# Side-chain requirements of a nanobody designed against catechol 2,3-dioxygenase

The target was catechol 2,3-dioxygenase from Geodermatophilus.

Target sequence: MDVAVVSVPVSDQEAAVRFWTGTAGLQVLADAEFAPGVRWVQVGVLGAATSLSLVTWFERMPPGSLQGVVFEVDDVDAAYARLSAAGLRFEGPLTTEAWGRQAVFRDPDGNGFVLSGRAPR

Starting nanobody, numbered sequentially like the target: QVQLVESGGGLVQPGGRLRLSCAASGFTGRIYFMQWYRQSPGTERELVAAIMLIFDRTDYGDSVKGRFTISRDNAKTTVYLEMNSLKPEDTATYYCSANSDTRTYWGRGTQVTVSS

The two are predicted to dock like this:
């Protein structure tokens, strides 16, 4: 069993796409009209098992209400530096724990994400 | 190989009813949503109905809202279009589409003719 899609509740899909592709460096994996005024948008890493759907249609998921999605990377220090240089604002510096290093960031609506790397070997 | 096969079209009188089916096969990736489009000669394709298979959300074109219903068979990858109160202006070739793995796939279409 795999997680295929995580729905990220956003208020403005165009702004969210600019954030995820321009600032966060992901790719648009799908961007299609589902119905008049309803846009189906996915962003992610090409070939990865999991993608993000930027959604506007779940009444119980107001924009910004998603928290705790973790992005695991091989070199978290390099990723943190690159993302910071691209304008992504972290909620503090990388912190080091026994299980690894991490920092929190948010999208334009305040949805919360964690950039995480494994502990040094 | 990927296939979408529409069936159930035909000739019907105004006010009549038809049920279209679209059977999907050969997909190796996940199908996120499926749609029905229609097209008359000399016109652009028009969205008729759409269903998000994962979220079970449906939507309809304004001209068919209240008369047409999209649904699916959970045991098979098949979607249906129930068409009620058919009008001559519903005459068109009806196409099924599926969005999967960053691509949109199309069926060959089925003809619906509403005429007295």
């Amino acid at each position: 069993m795999d997680v295929a899609v995580v729905s990220v509740p956003v208020s403005d899909q165009e702004a969210a796409v600019r954030f995820w592709t321009g600032t966060a460096g992901l790719q648009v994996l799908a961007d299609a009209e589902f119905a008049p005024g309803v846009r189906w948008v996915q962003v992610g890493v090409l070939g990865a098992a999991t993608s993000l759907s930027l959604v506007t249609w779940f009444e119980r998921m107001p924009p910004g209400s998603l928290q705790g999605v973790v992005f695991e990377v091989d070199d978290v220090d390099a990723a943190y530096a690159r993302l910071s240089a691209a304008g992504l604002r972290f909620e503090g510096p990388l912190t080091t724990e026994a299980w690894g290093r991490q920092a929190v960031f948010r999208d334009p609506d305040g949805n919360g994400f964690v950039l995480s790397g494994r502990a040094p070997r | 190989q990927v296939q979408l096969v529409e069936s159930g079209g035909g000739l019907v009188q105004p006010g009549g009813r038809l049920r279209l089916s679209c059977a999907a096969s050969g997909f190796t990736g996940r199908i996120y949503f499926m749609q029905w489009y229609r097209q008359s000669p000399g016109t652009e394709r028009e969205l008729v109905a759409a269903i998000m298979l994962i979220f079970d959300r449906t939507d309809y074109g304004d001209s068919v809202k209240g008369r047409f219903t999209i649904s699916r068979d959970n045991a098979k990858t098949t979607v249906y279009l129930e068409m009620n109160s058919l009008k001559p202006e519903d005459t068109a070739t009806y196409y099924c589409s599926a969005n999967s793995d960053t691509r949109t796939y199309w069926g060959r279409g089925t003809q619906v003719t509403v005429s007295s």

All structures and effects on binding described here were computed, not measured.

## CDR1 and CDR2 around target F34, W40 and W57

The first variant, A50V in the nanobody's CDR2, was predicted to bind far more weakly than the starting design, which remained the reference. A50 had rested against target F34, whereas the valine variant could not be placed reliably. There may have been no room for a branched side chain.

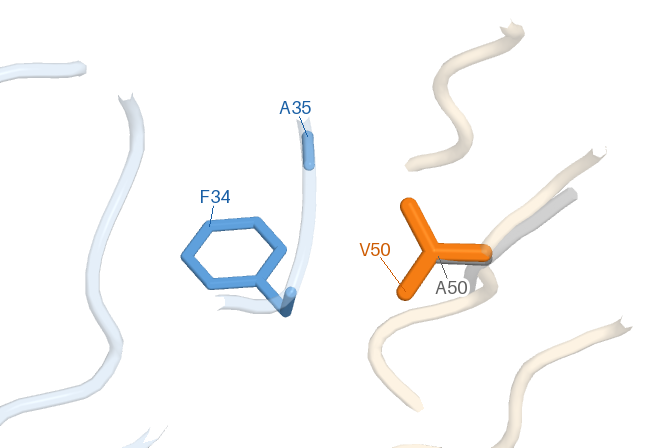
A50V beside target F34 and A35, with the old side chain in gray, the new one in orange and target residues in blue. Dashes in these pictures mark polar contacts in a single prediction; the description keeps to bonds found in a majority of the models.

Combining F33R in CDR1 with D59N in CDR2 made predicted affinity fall steeply. Binder F33 had contacted target F34 and W40, and D59 target F34 and A35. No dependable binding mode emerged. Burying a charge among aromatic rings was a plausible cost, but the effects of the replacements could not be separated.

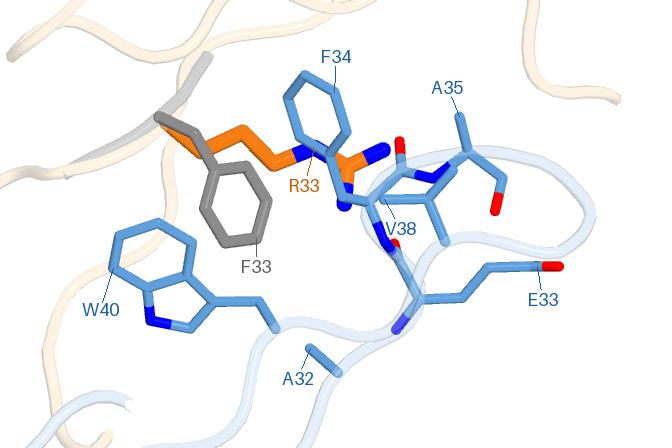
F33R, superimposed on the reference pose, near target F34 and W40.

M52R was predicted to diminish binding greatly. The methionine had lain among target F34, W40 and W57, and with arginine the arrangement of the complex became uncertain. This aromatic cluster probably suited a flexible, nonpolar chain better than a charged group that needs water or polar partners.

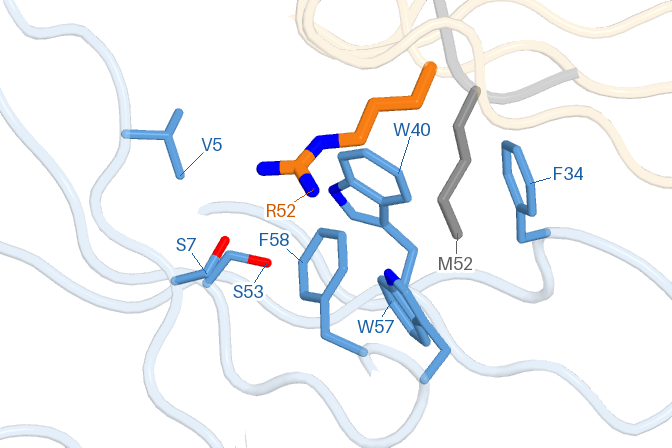
M52R among target F34, W40, W57 and F58.

With R57Q, the modelled interaction was essentially unchanged, and the reference was kept. The arginine had reached target F34, V38 and W57, while glutamine touched only W57, suggesting that the longer reach brought little net benefit.

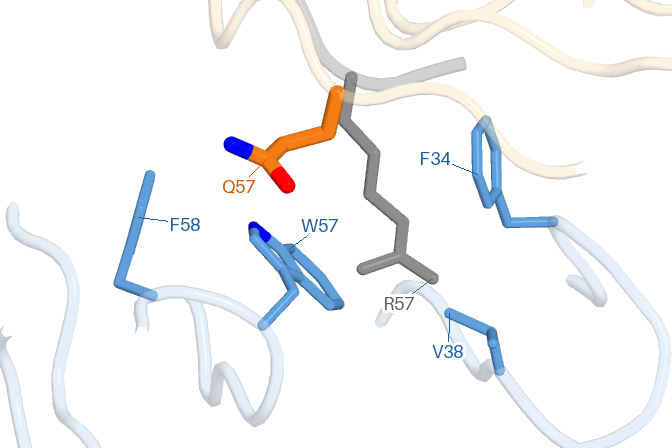
R57Q with target F34, V38, W57 and F58.

F33L left predicted affinity about level and was not adopted. Leucine retained target F34 and W40 and added A32, so an aromatic ring seemed dispensable here. Among other shifts that may have offset one another, binder T102 gained a backbone hydrogen bond with target L29, while binder Q35 lost its bond to target F34.

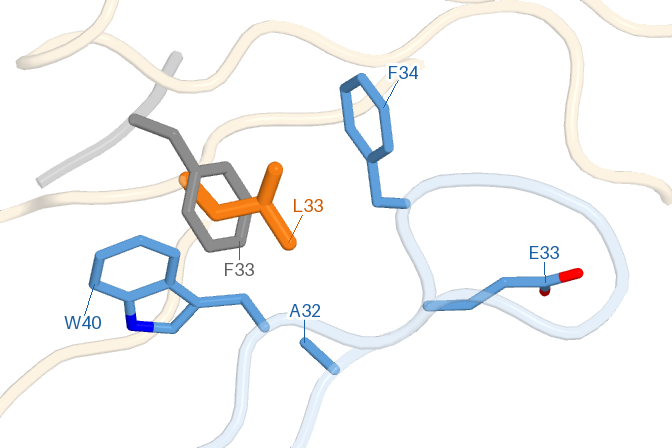
F33L against target A32, E33, F34 and W40.

The R57N variant was predicted to bind more tightly and became the reference. Asparagine gave up target F34 and V38 but stayed against target W57 and hydrogen-bonded to its backbone. Since glutamine had made no such bond, the shorter amide apparently had the appropriate reach. Elsewhere, binder T102 met target A30, and binder Y32 parted from target Q42.

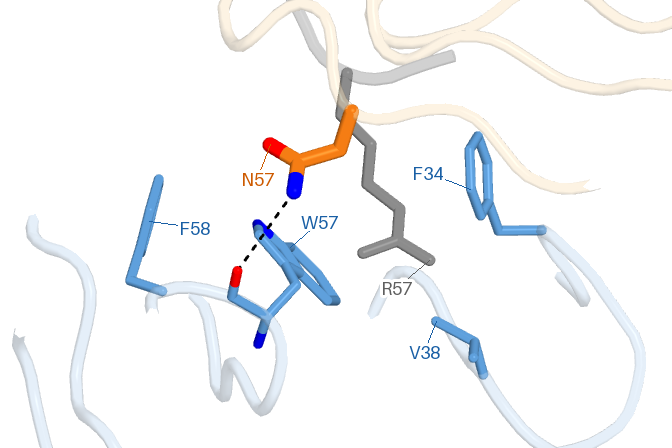
R57N with target F34, V38, W57 and F58.

## Along the target strand from A30 to P36

When D59L was paired with N99K in CDR3, the modelled interaction got weaker, and neither was kept. Leucine touched target A35 as aspartate had, lysine lay against target A32, which N99 had only grazed, and binder T102 lost target A30. Removing a negative charge or adding a positive one near a nonpolar surface could each have contributed.

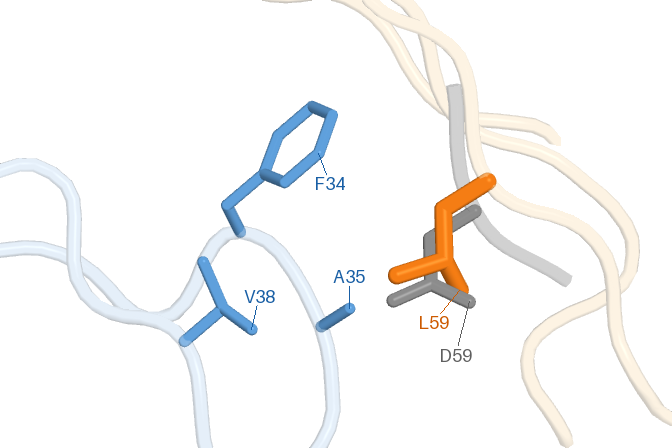
D59L near target F34, A35 and V38.

F33W was predicted to bind much worse. Tryptophan contacted target A32, F34 and W40, just as phenylalanine did in this reference. Binder Y32 regained target Q42, but binder Q35 lost its hydrogen bond to the backbone of target E33. The larger ring may have disturbed this neighboring polar contact.

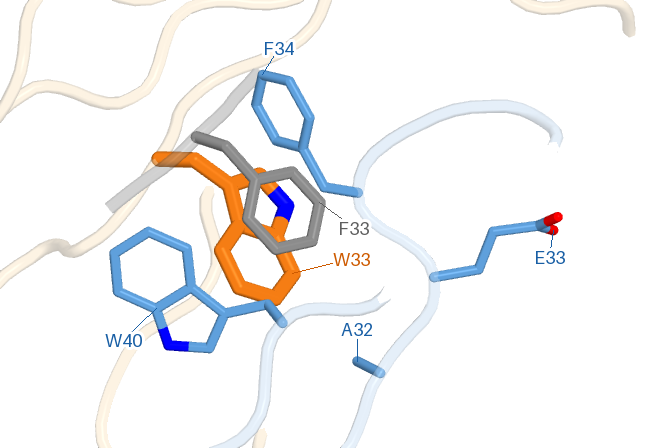
F33W against target A32, E33, F34 and W40.

Predicted affinity fell sharply with Q35V in CDR1. Glutamine had hydrogen-bonded to the backbone of target E33 and F34, which a valine side chain cannot do, and the variant had no well-defined position on the target. Those bonds probably helped align the nanobody with the strand.

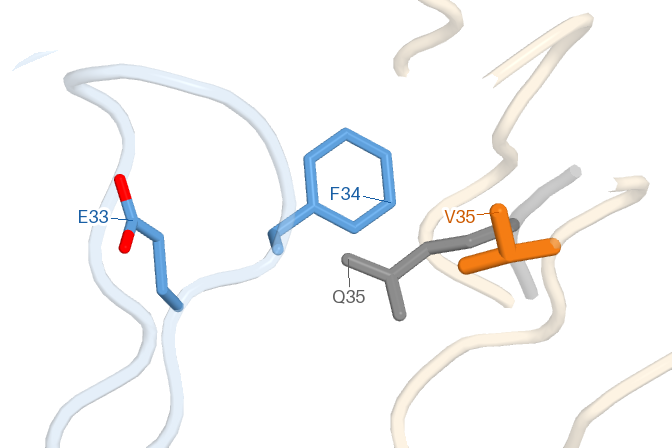
Q35V beside target E33 and F34.

I51W in CDR2 made the modelled interaction far weaker. Both side chains scarcely reached target F34, so the effect was presumably indirect, perhaps through displacement of the loop. Binder N57 lost its packing and hydrogen bond with target W57, and binder F33 lost target A32. Contacts gained elsewhere with target L29, P36 and Q42 evidently did not compensate.

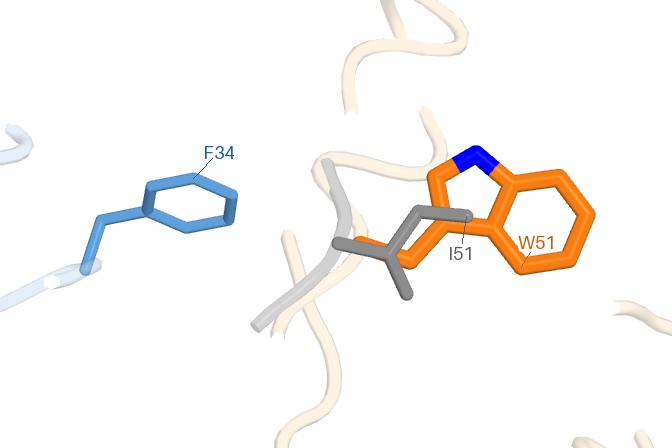
I51W shown with target F34.

A50M was predicted to diminish binding severely, leaving the R57N design as the reference. Alanine had fitted against target F34, but methionine yielded no credible complex. As both a branched and a flexible substitute had now fared badly, size seemed the likely constraint.

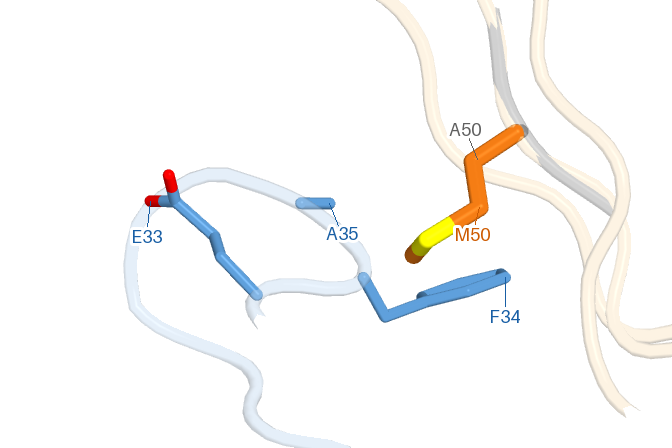
A50M, superimposed on the reference pose, near target E33, F34 and A35.

Together, Y32N in CDR1 and N99F in CDR3 were predicted to boost binding, and both were carried forward. Binder N32 preserved the tyrosine's contact with target W40. Where N99 had merely brushed target A32, F99 covered target A30, A32 and W40, although binder T102 lost target A30. The wider nonpolar contact offered a reasonable explanation, but neither replacement was tested alone.

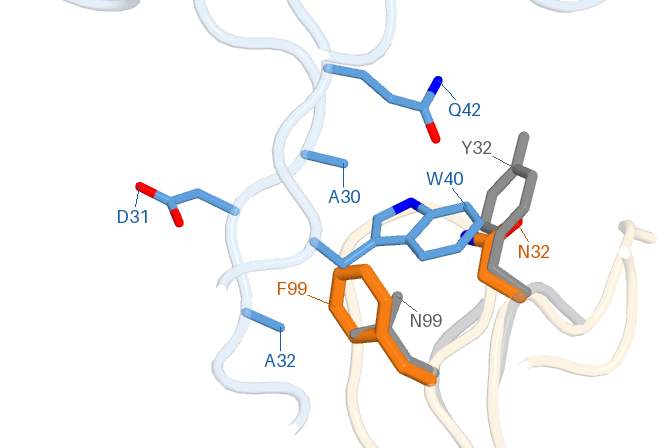
N99F and Y32N with target A30, D31, A32, W40 and Q42.

## The target loop at W57 and F58

A variant carrying M52P and N57Y was predicted to bind more weakly than the new reference. Proline kept target F34 and W40 but, unlike methionine, fell short of W57. Tyrosine lay against target F34 and W57 without the asparagine's hydrogen bond. Either loss could have mattered, as could proline's restriction of the backbone.

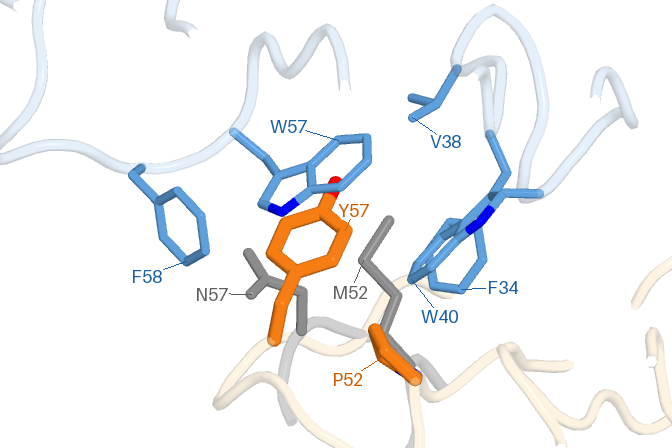
M52P and N57Y among target F34, V38, W40, W57 and F58.

For F33M combined with N57M, predicted affinity fell. Binder M33 retained the phenylalanine's partners, target A32, F34 and W40, while binder M57 touched target F34 and W57 but made no hydrogen bond to the loop. This was consistent with a useful role for that bond, although a cost from F33M could not be excluded.

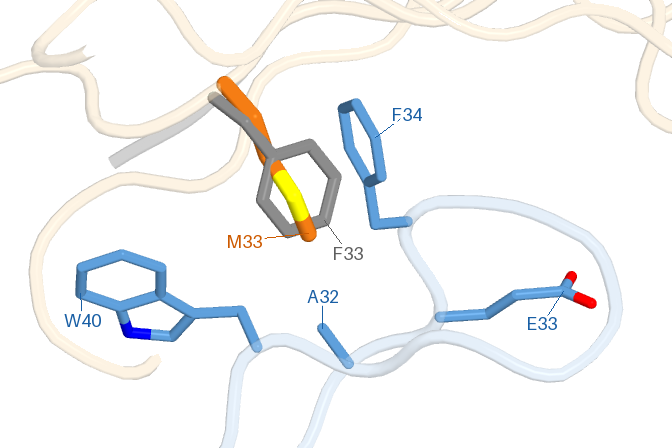
F33M against target A32, E33, F34 and W40.

F55V in CDR2 made no appreciable difference to predicted binding, so the reference stood. Phenylalanine had spanned target W40 and F58, whereas valine reached only F58. The lost contact may have been redundant, because binder N32, F33, M52 and F99 also touched target W40.

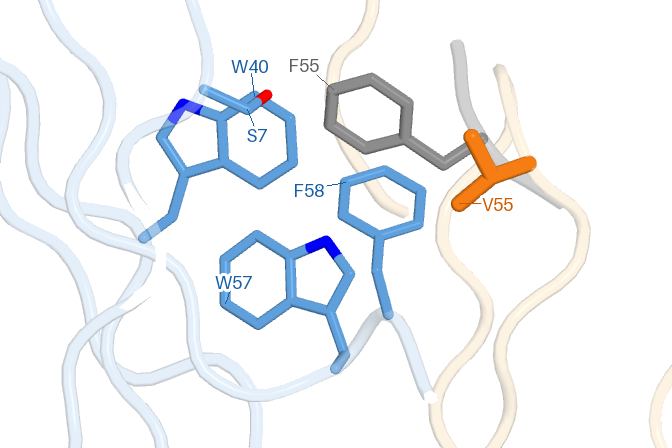
F55V near target S7, W40, W57 and F58.

## The target backbone and neighboring side chains

With Q35W, the nanobody was predicted to bind far worse. Tryptophan still hydrogen-bonded to the backbone of target F34, but the bond to target E33 disappeared. Binder N57 also lost its bond to target W57, and binder F99 its contact with target W40. An amide can both donate and accept hydrogen bonds, a role that the bulky indole, with only an NH donor, probably could not fill.

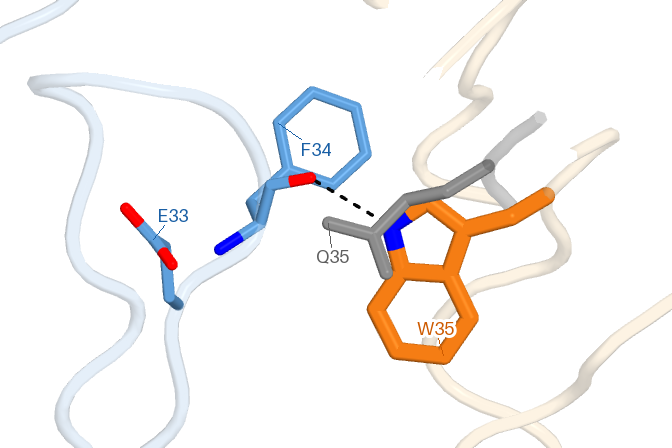
Q35W beside target E33 and F34.

Predicted affinity rose with T102S in CDR3, and this variant became the reference. Threonine had made only marginal contact with target L29, whereas serine hydrogen-bonded to its backbone. Removing the methyl group may have let the residue approach the strand more favorably.

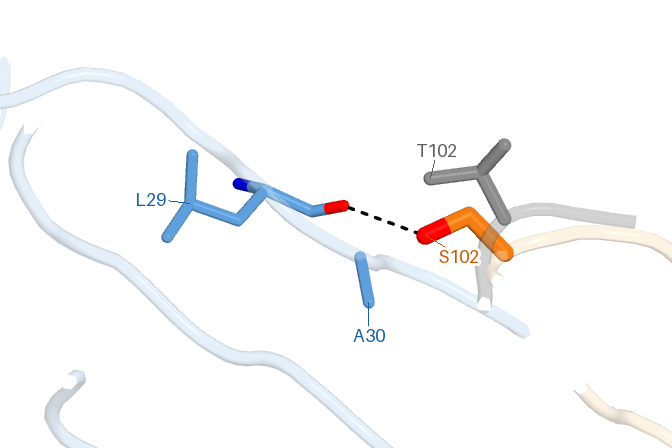
T102S next to target L29 and A30.

M52A weakened the modelled interaction and was not retained. Alanine still touched target F34 and W40 but no longer reached W57, and binder N57 lost its hydrogen bond to that same residue. Methionine's length therefore appeared both to fill the aromatic cluster and to support the adjacent polar contact.

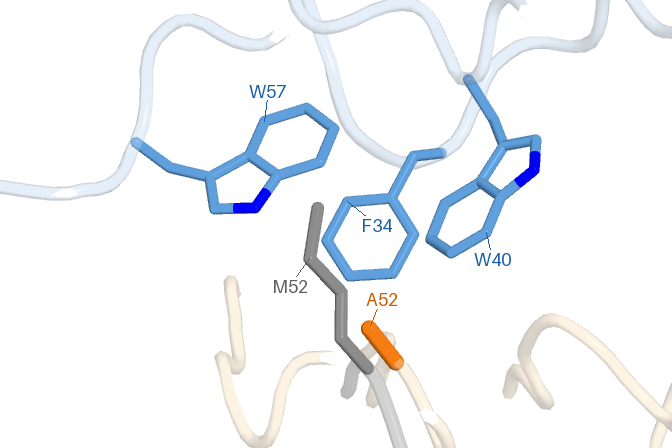
M52A among target F34, W40 and W57.

## The interface as a whole

The best design combined Y32N, R57N, N99F and T102S. It was predicted to bind far more tightly than the starting nanobody, although confidence in its modelled interface was moderate.

Final sequence: QVQLVESGGGLVQPGGRLRLSCAASGFTGRINFMQWYRQSPGTERELVAAIMLIFDNTDYGDSVKGRFTISRDNAKTTVYLEMNSLKPEDTATYYCSAFSDSRTYWGRGTQVTVSS

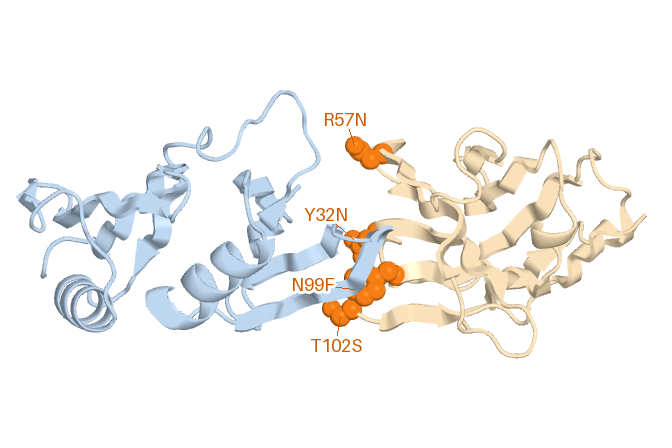
The whole final complex, with the target in pale blue, the binder in pale orange and side chains that differ from the start as orange spheres.

The predictions favored a binder that covered target F34, W40 and W57 with nonpolar side chains of suitable size: methionine at binder position 52, phenylalanine or leucine at 33, and the small alanine at 50. Phenylalanine at 99, tested only alongside asparagine at 32, extended this surface over target A30 and A32, while position 55 accepted either phenylalanine or valine.

Around this core, the predictions preferred neutral polar residues that hydrogen-bonded to the target backbone: binder Q35 to target E33 and F34, binder N57 to target W57, and binder S102 to target L29. They disfavored enlarging binder position 50, shortening or charging 52, removing the amide at 35, and placing tryptophan at 33, 35 or 51, where added bulk came with the loss of hydrogen bonding to the target backbone.